The target is a CBS domain-containing protein from Alphaproteobacteria. The site is a mostly helical surface where leucine, isoleucine and valine side chains form a hydrophobic patch, with charged residues and loops nearby.

Target sequence: MYVSDILRNKGARIVSVKADDPVAEAIALLCSNRIGAVLVLDHQENIVGIFSERDIVRSVHRHGKALLDKPVGELMTSPVITCSPGDPVASIEGMMTANRFRHVPVVDGGRLVGMISIGDVVKHRIEEAQAEVDALRRYIAL

The starting design is a 64-residue minibinder: SREEEDEKELKIVYKAAKIFLEDPDTSPSSKKLMADTIFMAVNHLFNPYSPIAKELKKLLKKYM

Here is the predicted structure of the unmutated complex.
Amino acid sequence: MYVSDILRNKGARIVSVKADDPVAEAIALLCSNRIGAVLVLDHQENIVGIFSERDIVRSVHRHGKALLDKPVGELMTSPVITCSPGDPVASIEGMMTANRFRHVPVVDGGRLVGMISIGDVVKHRIEEAQAEVDALRRYIAL
Amino acid sequence: SREEEDEKELKIVYKAAKIFLEDPDTSPSSKKLMADTIFMAVNHLFNPYSPIAKELKKLLKKYM
Repeated sequence: MYVSDILRNKGARIVSVKADDPVAEAIALLCSNRIGAVLVLDHQENIVGIFSERDIVRSVHRHGKALLDKPVGELMTSPVITCSPGDPVASIEGMMTANRFRHVPVVDGGRLVGMISIGDVVKHRIEEAQAEVDALRRYIAL
Repeated sequence: SREEEDEKELKIVYKAAKIFLEDPDTSPSSKKLMADTIFMAVNHLFNPYSPIAKELKKLLKKYM
């Protein structure tokens, strides 16, 4: 199973902001889309960062009420680790676990083509486990 | 340890969230937005069943 297989199945909607957008706008997008991270893009659609729930958690005690008015670029995670459509899903799972991040943008030929979340990886693992159970049930029924 | 570090972080977040949410100069819509986001983050990033996570979620629910 490759990253391209996940992208094919989920349909790709990429939610993004600009670095000079206020944190309040990024948070509104996280909440309304029920996602844990948004991409931060420049005017040329290049990835300049990721802004996530973890960035909010780290920042709330430093900035208090001013947090919502800060530009996303001050608080985002940069640089961004990316993957390719041809990467094995197991490699992405290992990278997410080792680095404790939950979202990886997918880049193909220098172009952003989607994003893989830990939820996408977990769904894949559940589907694999169910296929093994179903195969075993067919074997036992013989 | 990782669990000990997570507990320390959640205690800091609890104090900061309480100050933010109880500030009378902060709008109700800003309070709800922050509470919703921290609630989502606690469930995604930490053990949501730890005593400190439960206490934080009780606080947040007042504004959700």

Every structure and binding effect described here is a computational prediction, not a measurement.

The binder meets the site mainly through two helices. Helix 1 lies along the target's V57, V60, H61 and K65, while helix 2 reaches its I27, L30, E53, I56 and R102. Each trial is built on and compared with the reference, the best design so far, which is initially the starting design.

With the substitution H44F, predicted binding suffers. The binder's H44, in helix 2, rests against the target's E53 and hydrogen bonds to it, and also makes a backbone hydrogen bond with the target's R102. Phenylalanine offers a ring with no polar atoms, and the variant cannot be placed reliably on the target. Losing the bond to E53 is a likely cause, and H44 stays.

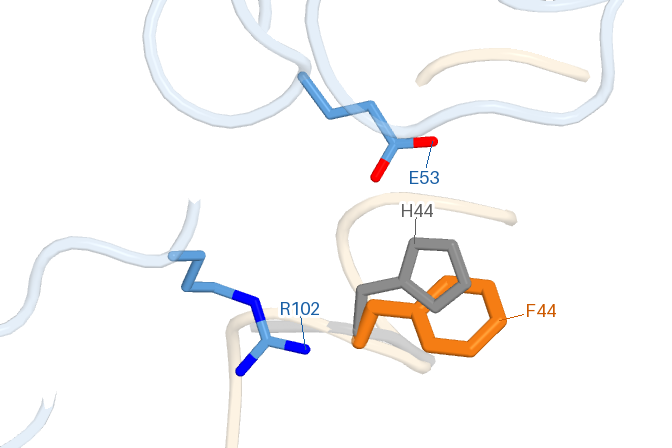
H44F beside the target's E53 and R102, with the old side chain in gray, the new one in orange and target residues in blue. Dashes in these pictures mark polar contacts in a single prediction; the description keeps to bonds found in a majority of the models.

The M40R variant is predicted to bind far more tightly than the reference. In helix 2, methionine lies against the target's L30 and E53 but has no charge to offer the glutamate. Arginine forms a salt bridge with E53, hydrogen bonds to the target's backbone at I35 and runs alongside its R34. These gains apparently outweigh some packing lost elsewhere, at the target's I27 and V57. M40R joins the reference.

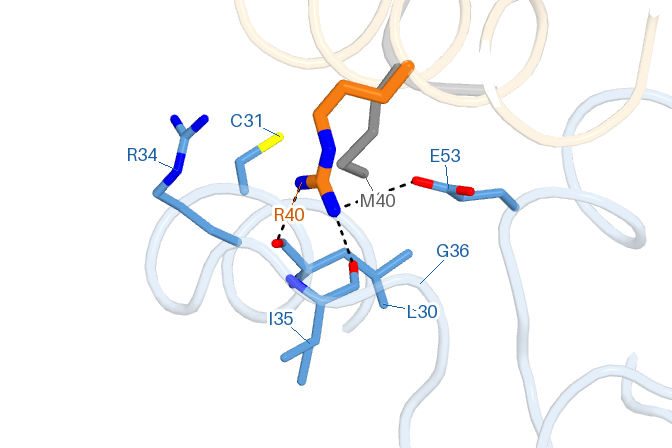
M40R with the target's L30, C31, R34, I35, G36 and E53.

Once V13A is introduced, the modeled interaction weakens sharply. The binder's V13, in helix 1, only grazes the target's V57 and V60, yet alanine leaves no dependable binding arrangement. Such light contacts hardly explain the loss, though valine's bulk may help support the binder's own helices.

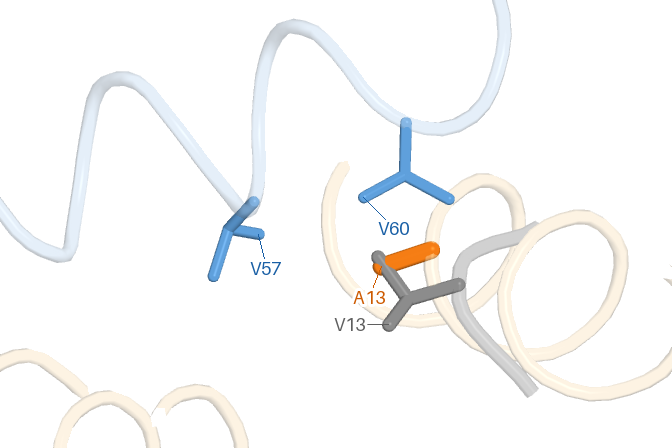
V13A near the target's V57 and V60.

Modeling suggests that F20W and A41D together greatly loosen binding. In the reference, F20 in helix 1 covers the target's G64, K65 and L68, and A41 in helix 2 touches its E53. The double variant has no convincing position on the target. Tryptophan may be too large, and aspartate may repel E53, but this trial cannot separate the two.

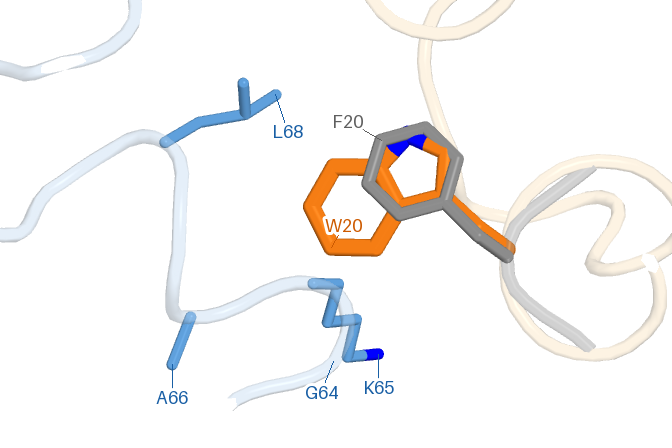
F20W, with the variant overlaid on the reference's pose, beside the target's G64, K65, A66 and L68.

With F46W, affinity is expected to fall steeply. The binder's F46 sits in the loop after helix 2 and leans on the target's V57. With tryptophan, the placement of the whole binder becomes uncertain, perhaps because the larger ring system does not fit the same space.

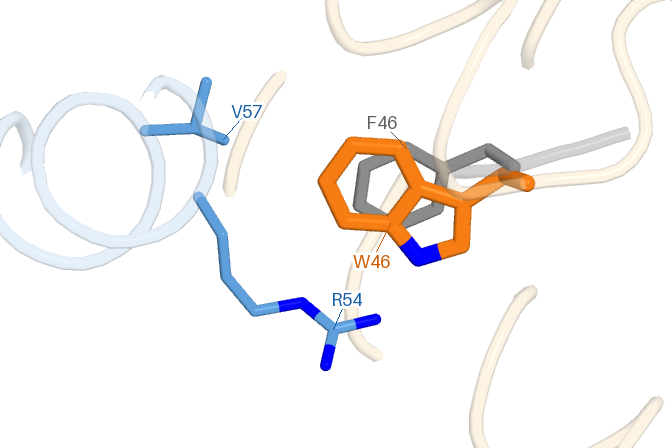
F46W with the target's R54 and V57.

In the case of L33F, predicted binding suffers badly. The binder's L33, in helix 2, lies against the target's small A28 and C31 side chains. No reliable complex emerges with phenylalanine, whose broad, rigid ring may be hard to accommodate there.

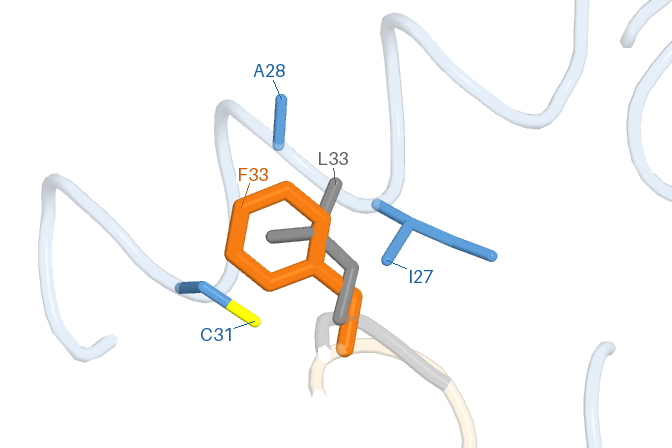
L33F with the target's I27, A28 and C31.

The L33I variant is expected to bind far less tightly than the reference. Isoleucine matches leucine in size, yet the contacts with the target's A28 and C31 give way to an uncertain placement. Shape therefore seems to matter: isoleucine branches closer to the backbone and may not reach the target in the same way.

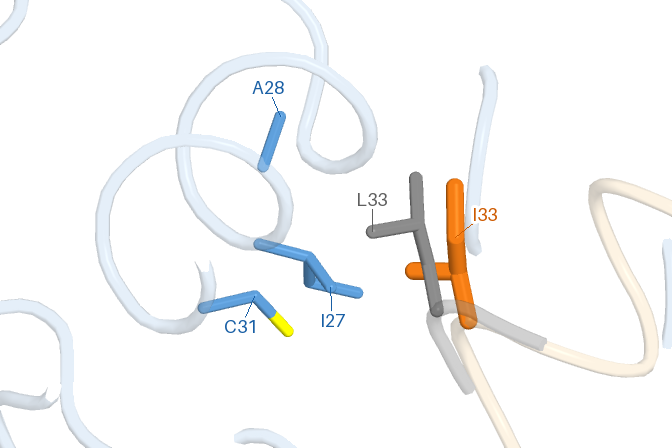
L33I with the target's I27, A28 and C31.

Once H44L is introduced, the computed interaction becomes much weaker. Leucine cannot reproduce histidine's hydrogen bond to the target's E53, and the binder again lacks a well-defined position. An aromatic and an aliphatic replacement have now both lost ground, which suggests that this spot needs a polar partner for the glutamate.

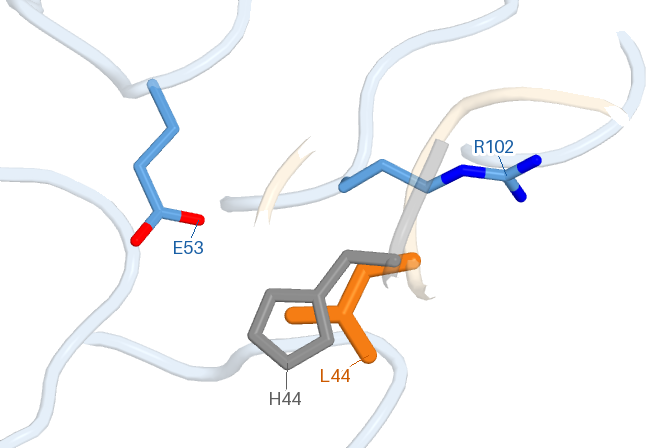
H44L beside the target's E53 and R102.

The modeled complex suggests that T37I tightens binding greatly. Threonine at this helix 2 position meets only the target's I56, whereas isoleucine also reaches its I27, L30 and C31. Trading a hydroxyl for more hydrocarbon plausibly fills this greasy patch better.

Other contacts shift too. The binder's L33 moves from the target's C31 to its A24 and I27, the binder's E9 regains the target's V57, and the binder's A41 eases off the target's E53. The reference now carries M40R and T37I.

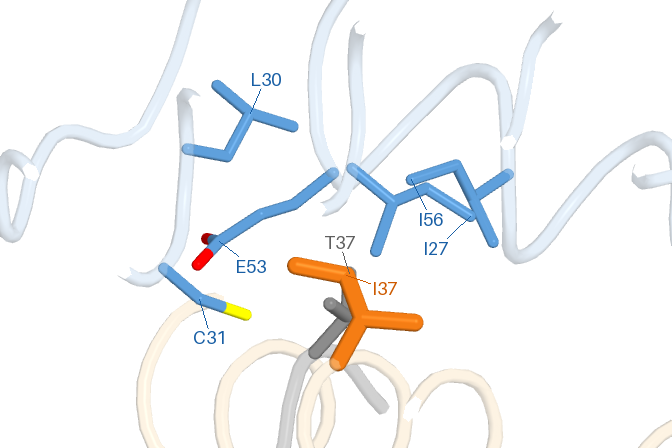
T37I among the target's I27, L30, C31, E53 and I56.

With I38F, predicted affinity stays about where it is. The binder's I38, in helix 2, just brushes the target's V60, while phenylalanine settles against both V57 and V60. Among other shifts, the binder's E9 leaves V57 and switches its salt bridge from the target's R54 to R58. The gains and losses may cancel, and the substitution is not kept.

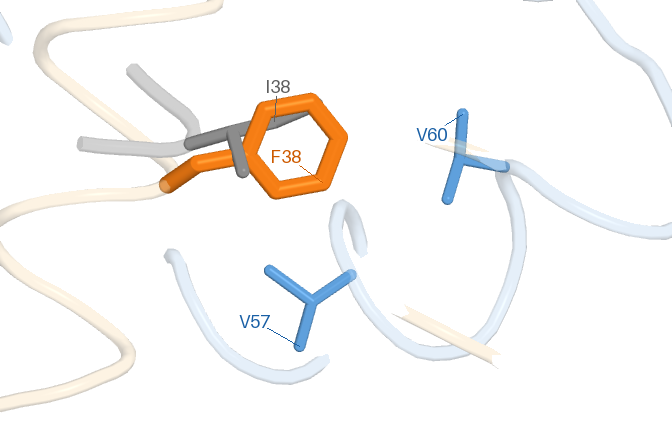
I38F with the target's V57 and V60.

As for V13S, computed binding suffers heavily. In the current reference, the binder's V13 sits against the target's V60. Serine gives up that contact and only skims the target's V57. Together with the alanine result, this points to a need for hydrophobic bulk at position 13.

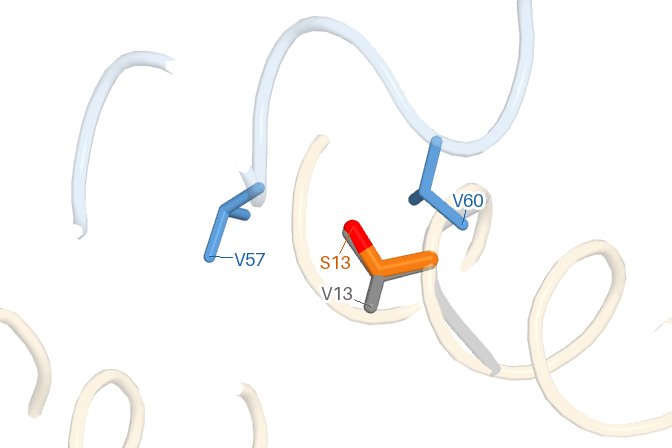
V13S near the target's V57 and V60.

The T26S variant is predicted to bind about as well as the reference. The binder's T26 is a loop residue in marginal contact with the target's K65, and serine makes no lasting contact at all. There seems to be little to lose here, and the reference keeps its threonine.

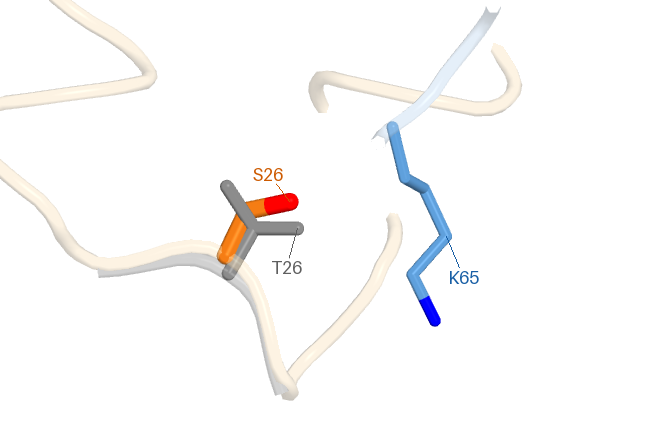
T26S near the target's K65.

Once A16V is introduced, the predicted interaction weakens drastically. The binder's A16, in helix 1, tucks against the target's V60 and H61, and with valine there is no trustworthy bound arrangement. The helices probably approach too closely to admit a branched side chain.

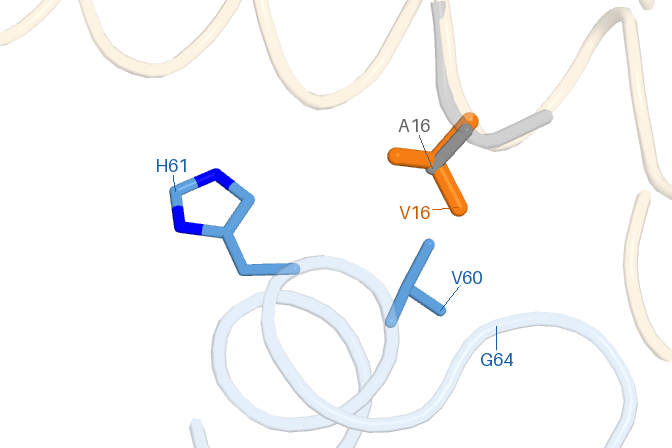
A16V with the target's V60, H61 and G64.

Modeling suggests that A41N loosens binding greatly. The binder's A41 is now only lightly in touch with the target's E53 and V57, which might look like room to grow. Yet asparagine leaves the binder's position unresolved, so the gap may be too narrow for it.

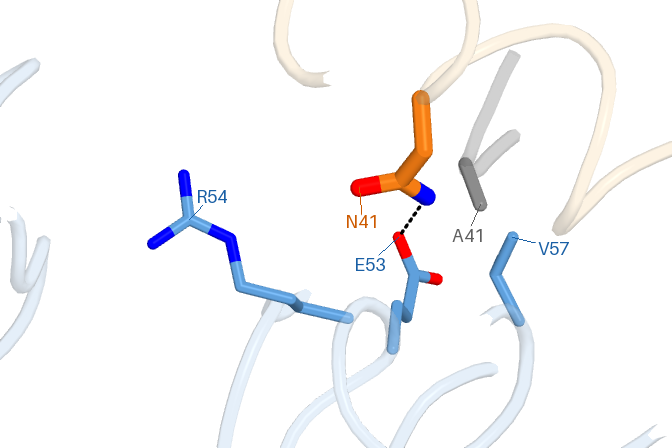
A41N with the target's E53, R54 and V57.

With S30I, affinity is expected to drop sharply. Serine and isoleucine alike make only glancing contact with the target's L68 from this helix 2 position. Further along the helix, L33 loses the target's A24 and M34 loses its L67. The larger residue may disturb how this part of the helix sits.

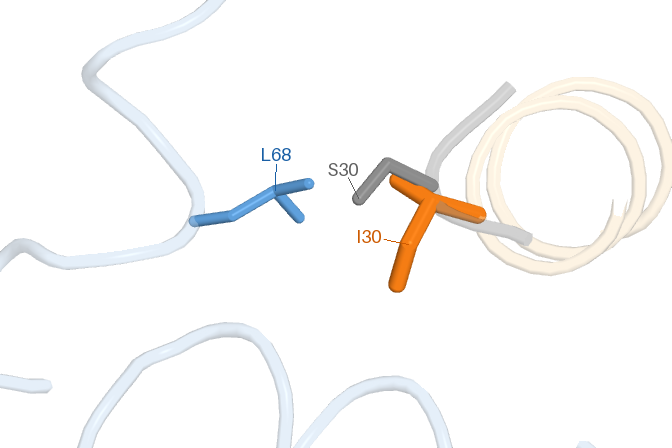
S30I near the target's L68.

In the case of E9M, predicted binding is much worse. The binder's E9, in helix 1, lies against the target's V57 and forms a salt bridge with its R54. Methionine preserves the packing but cannot pair with the arginine, so the missing charge is the likely explanation.

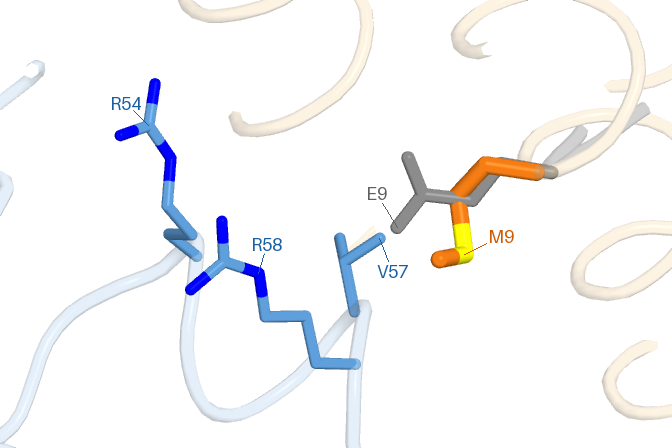
E9M with the target's R54, V57 and R58.

The A41R variant is expected to bind far less tightly than the reference. Alanine's faint contacts with the target's E53 and V57 give way to a complex that cannot be modeled with confidence. Arginine pairs well with E53 from position 40, but one residue later it points about 100 degrees further around the helix. Crowding would account for both this result and the one with asparagine.

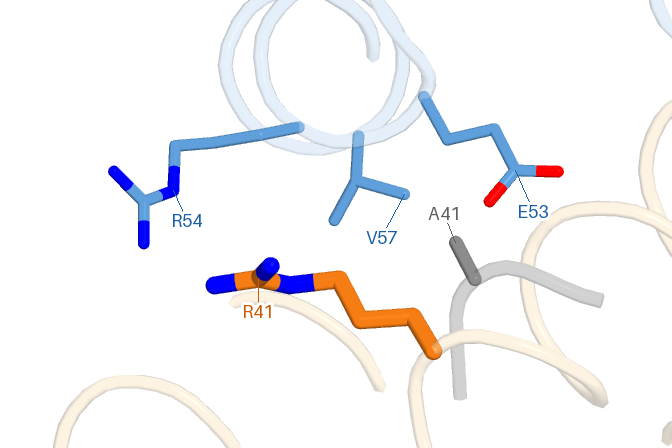
A41R with the target's E53, R54 and V57.

Once F46D is introduced, the modeled interaction weakens severely. The loop loses the ring that covers the target's V57, and no clear binding mode remains, even though the target's R54 is nearby as a possible partner for aspartate. Taken with the tryptophan result, this suggests that both hydrophobicity and fit matter here.

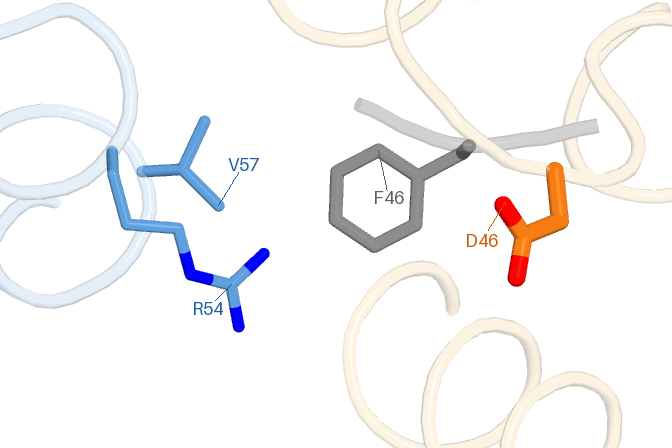
F46D, with the variant overlaid on the reference's pose, beside the target's R54 and V57.

The modeled complex suggests that F20M and S50T together tighten binding. Where phenylalanine spans the target's G64, K65 and L68, methionine retains only K65. Position 50, in a binder loop, has no consistent target contact as either serine or threonine. The contacts do not explain the gain, and neither substitution can be credited alone. Both are carried forward.

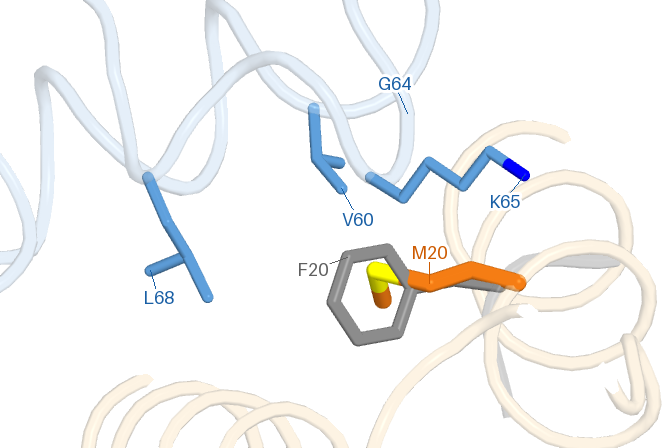
F20M with the target's V60, G64, K65 and L68.

The best design overall combines F20M, T37I, M40R and S50T. It is predicted to bind far better than the starting design, and its interface is modeled with confidence.

Final sequence: SREEEDEKELKIVYKAAKIMLEDPDTSPSSKKLMADIIFRAVNHLFNPYTPIAKELKKLLKKYM

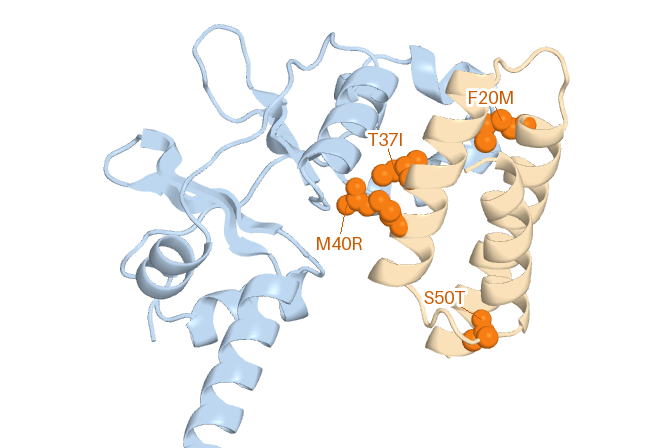
The final complex, with the target in pale blue, the binder in pale orange and side chains that differ from the start as orange spheres.

Against this target, the predictions favor a helix 2 that serves both the hydrophobic patch and the charge beside it. Isoleucine at binder position 37 meets the target's I27, L30 and I56, with leucine at 33 covering its A24 and I27. Arginine at 40 and histidine at 44 engage the target's E53, and the arginine also hydrogen bonds to the target's backbone. The binder's M34 and L45 add packing, though neither is tested by substitution.

Elsewhere on the binder, the predictions favor glutamate at 9 to pair with the target's R54, valine at 13 against its V60, and phenylalanine at 46 against its V57. Methionine at 20 and threonine at 50 are supported only as a pair.

The predictions argue against enlarging the binder's A16, S30 or A41, shrinking its V13, reshaping its L33 or F46, or giving up its E9 or H44 for a hydrophobic residue. Extra bulk near the target is not enough on its own: the large predicted gains come from side chains that match the chemistry of the surface they already face.